Shaping a nanobody against a helical surface of a bacterial ATP-binding protein

The surface that the nanobody covered on its target, a bacterial ATP-binding protein, was built mostly from helices, with loops contributing a smaller part. It mixed aromatic and aliphatic side chains with serines, amides and charged groups. All structures and binding outcomes described here were computational predictions, and none was measured.

The target sequence, possibly one domain of a larger protein, was: MLNFKKKISLTSLDEEQNIISKKISELKPVKGFSQFVLYAISELFANINEHSKAKNAFIELKIDKEKCLIKISDDGKGLRKSYNQNKIYPKDDFSAIEFALSGLSTKNFRERGFGLYSVKKLALALGGEMVIESGKAKATIQKENIKFNHLKKDIKGLSITLKTNVREINFYKHME

The starting nanobody was: EVQLVESGGGLVQAGGSLRLSCVASGITRGLNFMAWYRQPPGNERDWVATILIVLIDYADSVKGRFTVSRDNAKNTLYLQMNSLEPEDTATYYCWDFMRRIWGQGTLVTVSS

Here is the predicted structure of the unmutated complex.
Amino acid sequence: MLNFKKKISLTSLDEEQNIISKKISELKPVKGFSQFVLYAISELFANINEHSKAKNAFIELKIDKEKCLIKISDDGKGLRKSYNQNKIYPKDDFSAIEFALSGLSTKNFRERGFGLYSVKKLALALGGEMVIESGKAKATIQKENIKFNHLKKDIKGLSITLKTNVREINFYKHME
Amino acid sequence: EVQLVESGGGLVQAGGSLRLSCVASGITRGLNFMAWYRQPPGNERDWVATILIVLIDYADSVKGRFTVSRDNAKNTLYLQMNSLEPEDTATYYCWDFMRRIWGQGTLVTVSS
Repeated sequence: MLNFKKKISLTSLDEEQNIISKKISELKPVKGFSQFVLYAISELFANINEHSKAKNAFIELKIDKEKCLIKISDDGKGLRKSYNQNKIYPKDDFSAIEFALSGLSTKNFRERGFGLYSVKKLALALGGEMVIESGKAKATIQKENIKFNHLKKDIKGLSITLKTNVREINFYKHME
Repeated sequence: EVQLVESGGGLVQAGGSLRLSCVASGITRGLNFMAWYRQPPGNERDWVATILIVLIDYADSVKGRFTVSRDNAKNTLYLQMNSLEPEDTATYYCWDFMRRIWGQGTLVTVSS
């Protein structure tokens, strides 16, 4: 079982990732699951490092025998402003989420979208869901359906929540 | 721009050994999420071995015979292959999970 929440400065993000990764590697709850968690956290932290201009990242991680929650957020620009900085102009915050899910990168140095696509794909294969919140928009992805909602209050940065079952997955087959 | 270049492939007799290298250029945060895959002639690409920060994992078919390792100072990923069998004949590729890039591959041929 693993259960913690932590605020991490961006200057400490790499060090904290190594600490968290050691804890996850020691769990070994089922085949392939630790690899999913390590990959998901690394992709989401990389997004913060490379695109967010955040000062802080926030992680909540809860893993027991049956369920997993990974929530990673930052206090940076959010999706729409990250796209705008790279001269891509989604119509609104909902469109910015659709761009990120379609595999379209912010084009600032790396093609992003594929990392979010892969994280989504793995979470769904584990019988779970992915929630994306940025600006005024919230997207809930479950069983290959996307539901959008307006947030009453804008959020700062980007928030990604993964909720999955803890079960076996052929991680390497899903990743190629 | 990040590039991966494999080397060390060749022809070897069954029971022999080879060490493959994958040199990465243009990286800034080390080789923390890397894998070896292989593609046998006429077949699909199969996973072989992985390093995920501290977690190391192997396909059942190579466990005990192959060892993956890395030298972050040299930005190099290694695959030590011992007790080679004809079924290990394939083009071997390194893969970077985070950057989603393949190397160009290095051919290993194991003769009986």

Each trial made one or more replacements in the parent, meaning the best nanobody design up to that point, and was compared with it.

Trial 1 combined I53L, D57N and R100Q. On the target, Gln17 and Ser21 had touched the binder's Ile53, Gln35 and Tyr172 had hydrogen-bonded to its Asp57, and Ser118 to its Arg100. The complex was predicted to form far less readily. No reliable binding pose emerged, so the loss could not be traced to any one replacement.

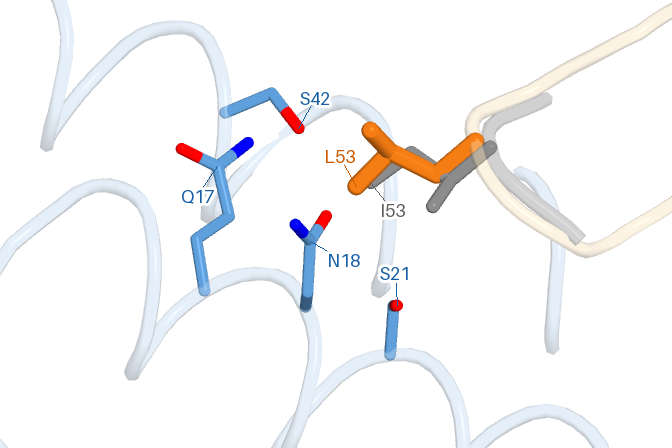
I53L with the old side chain in gray, the new one in orange, and target Gln17, Asn18, Ser21 and Ser42 in blue. Each close-up shows one of several predicted models, with close polar atoms joined by dashes; the description keeps to bonds found in a majority of the models.

Trial 2 paired F33W with D57I. The binder's Phe33, in CDR1, had rested against target Leu38, Tyr39 and Ser42, while its Asp57, in CDR2, bonded to target Gln35 and Tyr172. The modelled grip was much looser than before. The variant could not be placed with confidence; tryptophan may have crowded the helix, and an isoleucine side chain cannot make hydrogen bonds.

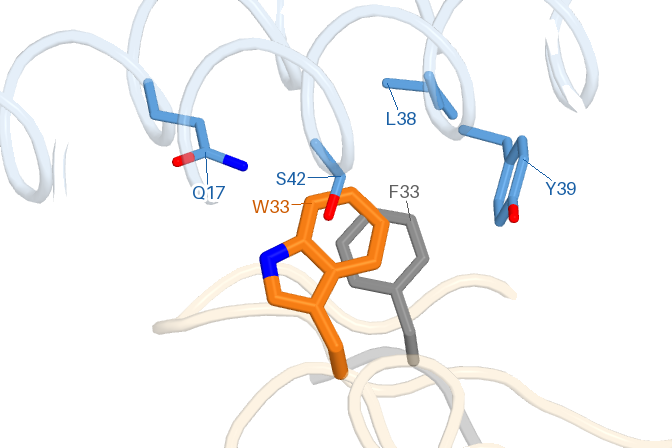
F33W beside target Gln17, Leu38, Tyr39 and Ser42.

Trial 3 made R100Y in CDR3, where the arginine had hydrogen-bonded to target Ser118. Predicted affinity stood below that of the parent. The tyrosine bonded to target Tyr39 instead, and binder Leu55 lost touch with target Ser25. With the target's Glu43 nearby, a positive side chain probably suited this site better.

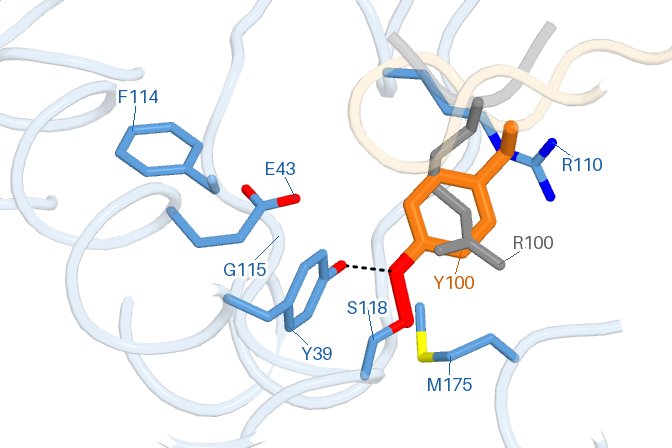
R100Y among target Tyr39, Glu43, Arg110 and Ser118.

Trial 4 introduced M98T, replacing a CDR3 methionine that had lain along target Tyr39, Ser42 and Glu43. The result was a decline in computed binding. Threonine only grazed target Glu43 and Arg112, and binder Tyr37 lost its hydrogen bond to the backbone of target Tyr172. The short, branched side chain apparently lacked the reach to cover this stretch of helix.

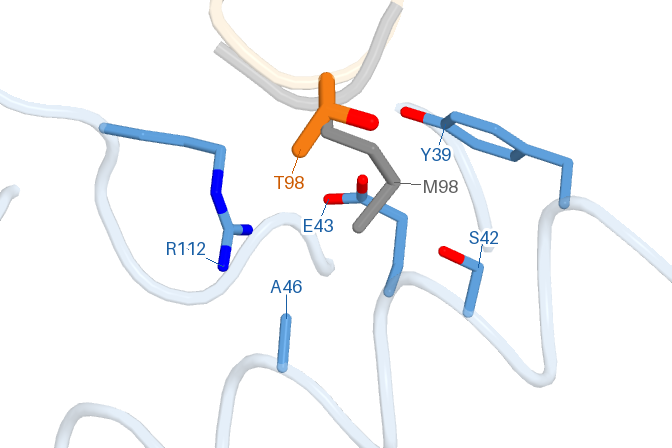
M98T with target Tyr39, Ser42, Glu43 and Arg112.

Trial 5 altered CDR2 through L52M, I53F and L55K. The binder's Leu52 had touched target Gln35, its Ile53 target Gln17 and Ser21, and its Leu55 target Ser25, Gln35 and Leu38. The complex was expected to form far less readily. There was no dependable pose to inspect. A lysine charge beside target Leu38 was a plausible cause, although the trial did not isolate it.

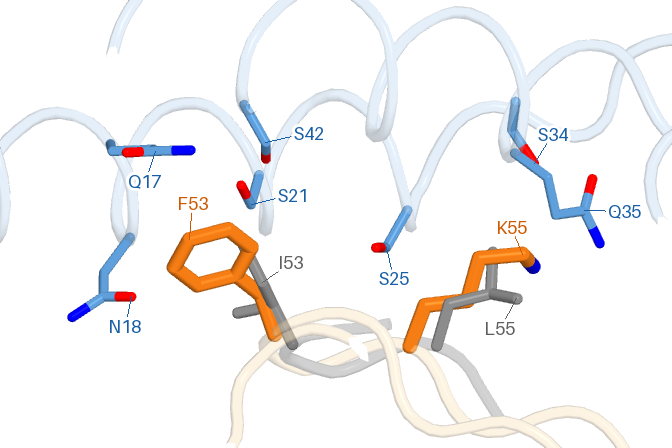
I53F and L55K near target Gln17, Ser21, Ser25 and Gln35.

Trial 6 joined L55W to R100N, changing the leucine that met target Ser25, Gln35 and Leu38 and the arginine bonded to target Ser118. The predicted grip was far looser than the parent's. The binder found no convincing placement, perhaps because of tryptophan's bulk, the missing positive charge, or both.

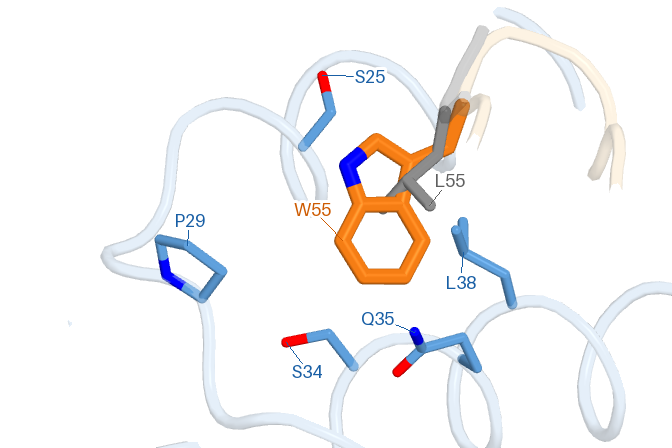
L55W beside target Ser25, Pro29, Ser34, Gln35 and Leu38.

Trial 7 made W95V and F97R in CDR3. The tryptophan had only brushed target Met175, whereas the phenylalanine sat against target Phe171, Tyr172 and Met175. Computed affinity fell below that of the parent. The valine made no lasting contact, and the arginine held only Met175, adding a bond to its backbone. Binder Phe33 and Tyr37 also lost contacts, though Leu52 gained some. Removing a ring from the target's aromatic cluster was a likely cost, but the tryptophan could also have supported the loop.

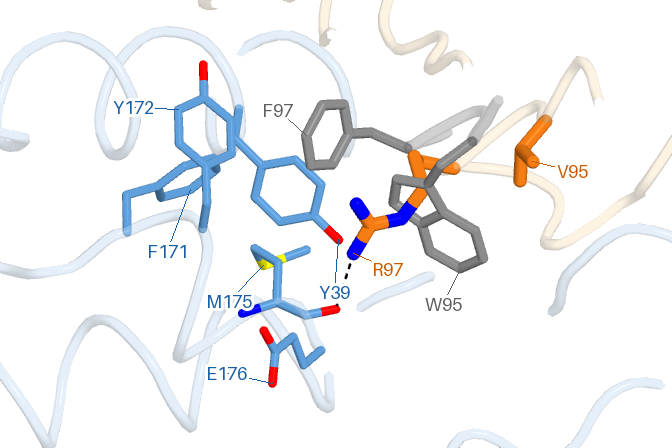
F97R and W95V with target Tyr39, Phe171, Tyr172 and Met175.

Trial 8 tested L52R at the CDR2 leucine lying against target Gln35. It brought a steep decline in predicted binding. No trustworthy pose was obtained, but the neighbouring target residues Leu38, Phe171 and Tyr172 suggested a space too hydrophobic for a charged group.

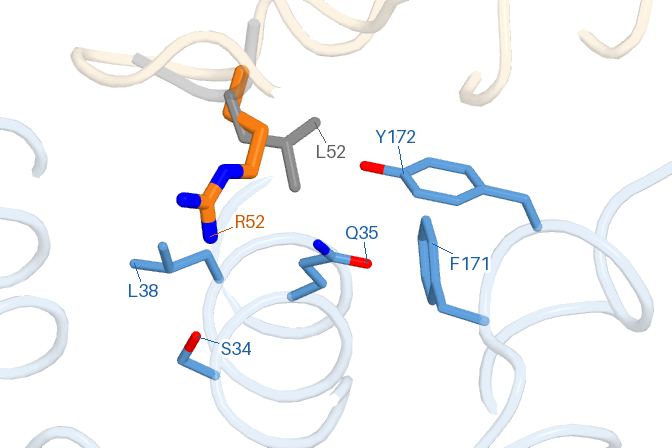
L52R among target Gln35, Leu38, Phe171 and Tyr172.

Trial 9 combined I53L, V54L and L55Y. In order, the old residues had contacted target Gln17 and Ser21, Ser21 alone, and Ser25, Gln35 and Leu38. The complex was predicted to form less readily. Binder Leu53 kept the same partners, Leu54 moved to target Lys22, and Tyr55 hydrogen-bonded to target Gln35 but left Ser25. Binder Asp57 also stopped packing against target Tyr172, so the added bulk may have unseated the loop.

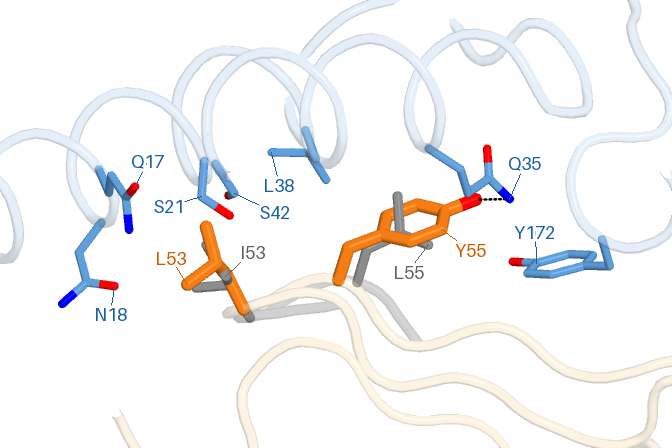
L55Y and I53L near target Gln17, Ser21, Gln35 and Leu38.

Trial 10 made I53Q, L55R and D57G, replacing the isoleucine at target Gln17 and Ser21, the leucine at target Ser25, Gln35 and Leu38, and the aspartate bonded to target Gln35 and Tyr172. The modelled grip was looser than before. The binder adopted a different pose, with the glutamine on target Tyr39, the arginine salt-bridged to target Asp14 and hydrogen-bonded to Gln17, and the glycine scarcely engaged. These new contacts seemingly did not repay the loss of the original arrangement.

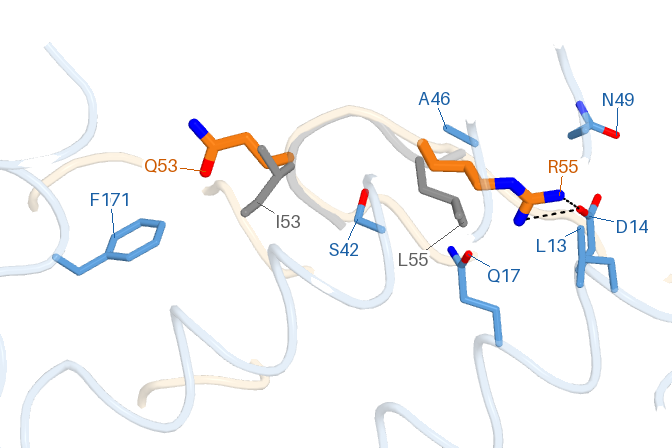
L55R and I53Q, with the old binder laid onto the new pose, near target Leu13, Asp14, Gln17 and Ser42.

Trial 11, still working from the starting design, made L52M alone at the leucine touching target Gln35. Predicted affinity stood above that of the parent, and the replacement was carried forward. Methionine kept that contact and also reached target Tyr39 and Phe171. Its flexible, uncharged chain probably fitted a hydrophobic space that had not accommodated arginine.

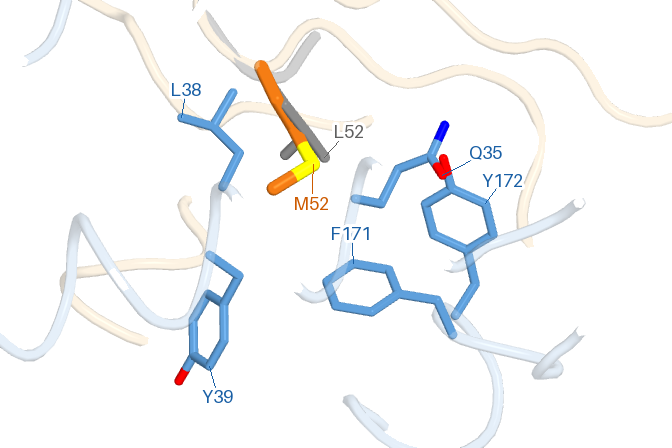
L52M among target Gln35, Leu38, Tyr39, Phe171 and Tyr172.

Trial 12 added V54R and L55V to this new parent, in which the valine touched target Ser21 and the leucine target Ser25, Ser34 and Leu38. A large decline in computed binding followed. The arginine hydrogen-bonded to target Asn18 but lay against Lys22, while the new valine no longer reached target Ser34. Like charges in proximity, thinner packing, or both could have been responsible.

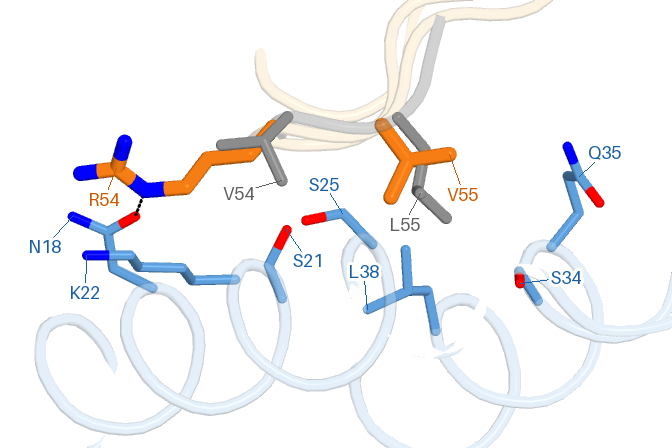
L55V and V54R with target Asn18, Ser21, Lys22, Ser25 and Leu38.

Trial 13 made V54A, trimming the valine beside target Ser21. The complex was expected to form about as readily as before, and the parent was retained. Alanine touched target Ser21 and Lys22, suggesting that a methyl group sufficed. A backbone hydrogen bond from binder Met98 to target Arg112 and a salt bridge from binder Arg100 to target Glu43 disappeared without evident net cost.

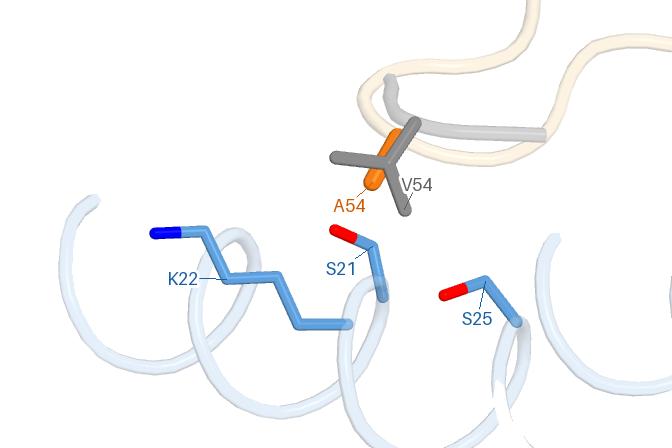
V54A beside target Ser21, Lys22 and Ser25.

Trial 14 isolated D57N, at an aspartate that both packed against and hydrogen-bonded to target Tyr172. The predicted grip was looser than the parent's. Asparagine bonded to target Gln35 instead, while binder Phe97 lost target Tyr172 and binder Phe33 lost target Leu38. The carboxylate was probably the better acceptor for the tyrosine hydroxyl, and may have steadied the surrounding packing.

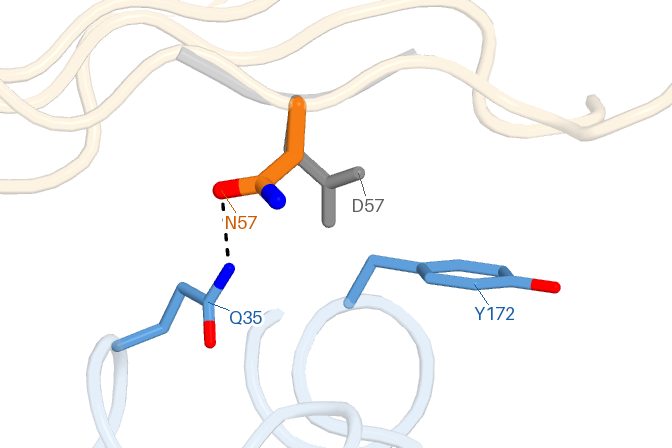
D57N with target Gln35 and Tyr172.

Trial 15 paired T50S with I53F in CDR2. The threonine had rested on target Tyr172, and the isoleucine on target Gln17, Asn18, Ser21 and Leu38. Computed affinity rose above that of the parent, and both replacements were kept. Serine added a hydrogen bond to Tyr172, while phenylalanine covered Gln17, Asn18 and Ser21. Contact with target Tyr39 passed from binder Met52 to Phe33. Either the new bond or the broad ring lying on the helix could have supplied the gain.

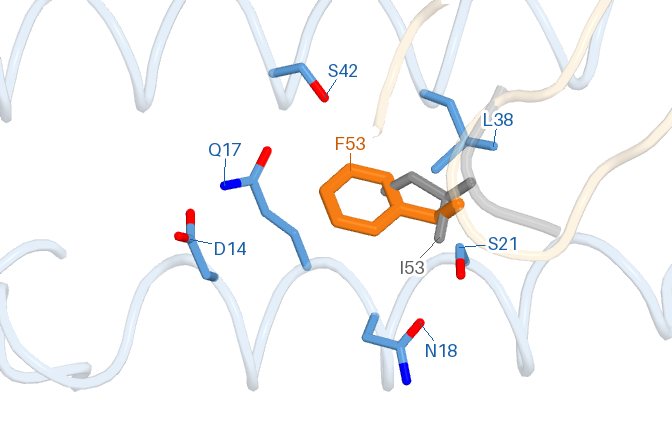
I53F near target Asp14, Gln17, Asn18, Ser21 and Leu38.

Trial 16 introduced G30P at a CDR1 glycine with no persistent target contact. There was essentially no shift in predicted binding, and the replacement was not kept. Proline did not engage the target either, so stiffening the loop here seemed to matter little.

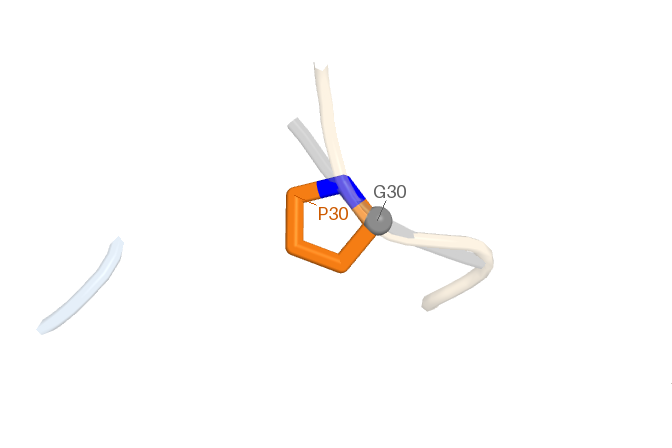
G30P, with no target residue close enough to be drawn.

Trial 17 combined F33M, V54A and I56L. The phenylalanine had touched target Leu38, Tyr39 and Ser42, the valine target Ser21 and Lys22, and the isoleucine nothing consistently. The complex was predicted to form more readily, and all three were kept. The new methionine held Tyr39 and Ser42, the alanine added a backbone hydrogen bond to Ser21, and the leucine remained unengaged. Binder Met52 gained target Leu38 and Tyr39, although binder Phe53 lost target Ser21. Removing the ring may have made room for Met52, but the contributions were not separated, and V54A alone had been neutral in an earlier parent.

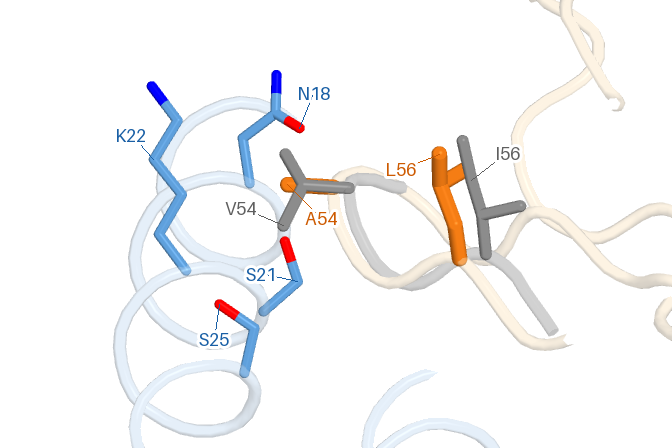
V54A and I56L with target Asn18, Ser21, Lys22 and Ser25.

The design from trial 17 was the best overall. It carried F33M, T50S, L52M, I53F, V54A and I56L, had a confidently modelled interface, and was predicted to bind far better than the starting nanobody.

Its sequence was: EVQLVESGGGLVQAGGSLRLSCVASGITRGLNMMAWYRQPPGNERDWVASIMFALLDYADSVKGRFTVSRDNAKNTLYLQMNSLEPEDTATYYCWDFMRRIWGQGTLVTVSS

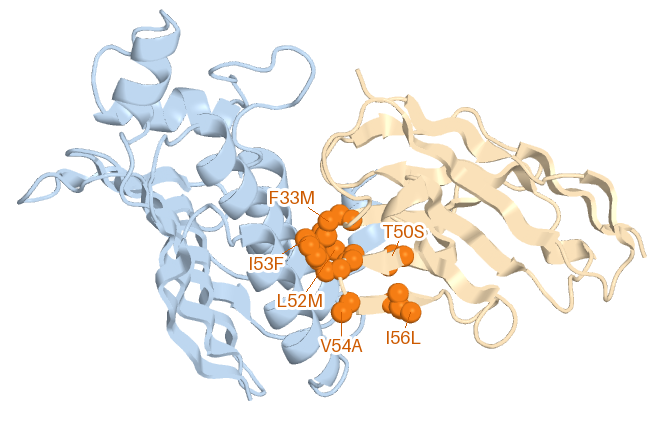
The final complex, with the target in pale blue, the binder in pale orange, and side chains that differ from the start as orange spheres.

Taken together, the predictions favored a binder that covered target Leu38, Tyr39, Phe171, Tyr172 and Met175 with nonpolar side chains. In the binder, this meant methionine at 52, the only replacement to help on its own, supported by Leu55, Phe97 and Met33, with the long Met98 reaching along target Ser42 and Glu43. Target Tyr172 served as a hub, hydrogen-bonding with binder Asp57, Ser50 and, through its backbone, Tyr37, while resting against binder Trp47. At the margins, the favored design placed an aromatic residue at binder position 53, a small one at 54, and an arginine at 100 opposite target Glu43. Its other salt bridges, from binder Glu1, Arg29 and Glu44 to target Arg110, Asp14 and Lys173 respectively, went untested.

The predictions argued against arginine at binder position 52, a short branched residue at 98, and giving up the charge at 57 or 100. Every variant that replaced binder Leu55 or Phe97, or enlarged position 33 or 54, also fared worse, though always alongside other replacements. New hydrogen bonds were no guarantee of a predicted gain, and the favored designs were those that kept the hydrophobic patch closely covered and the existing charged anchors in place.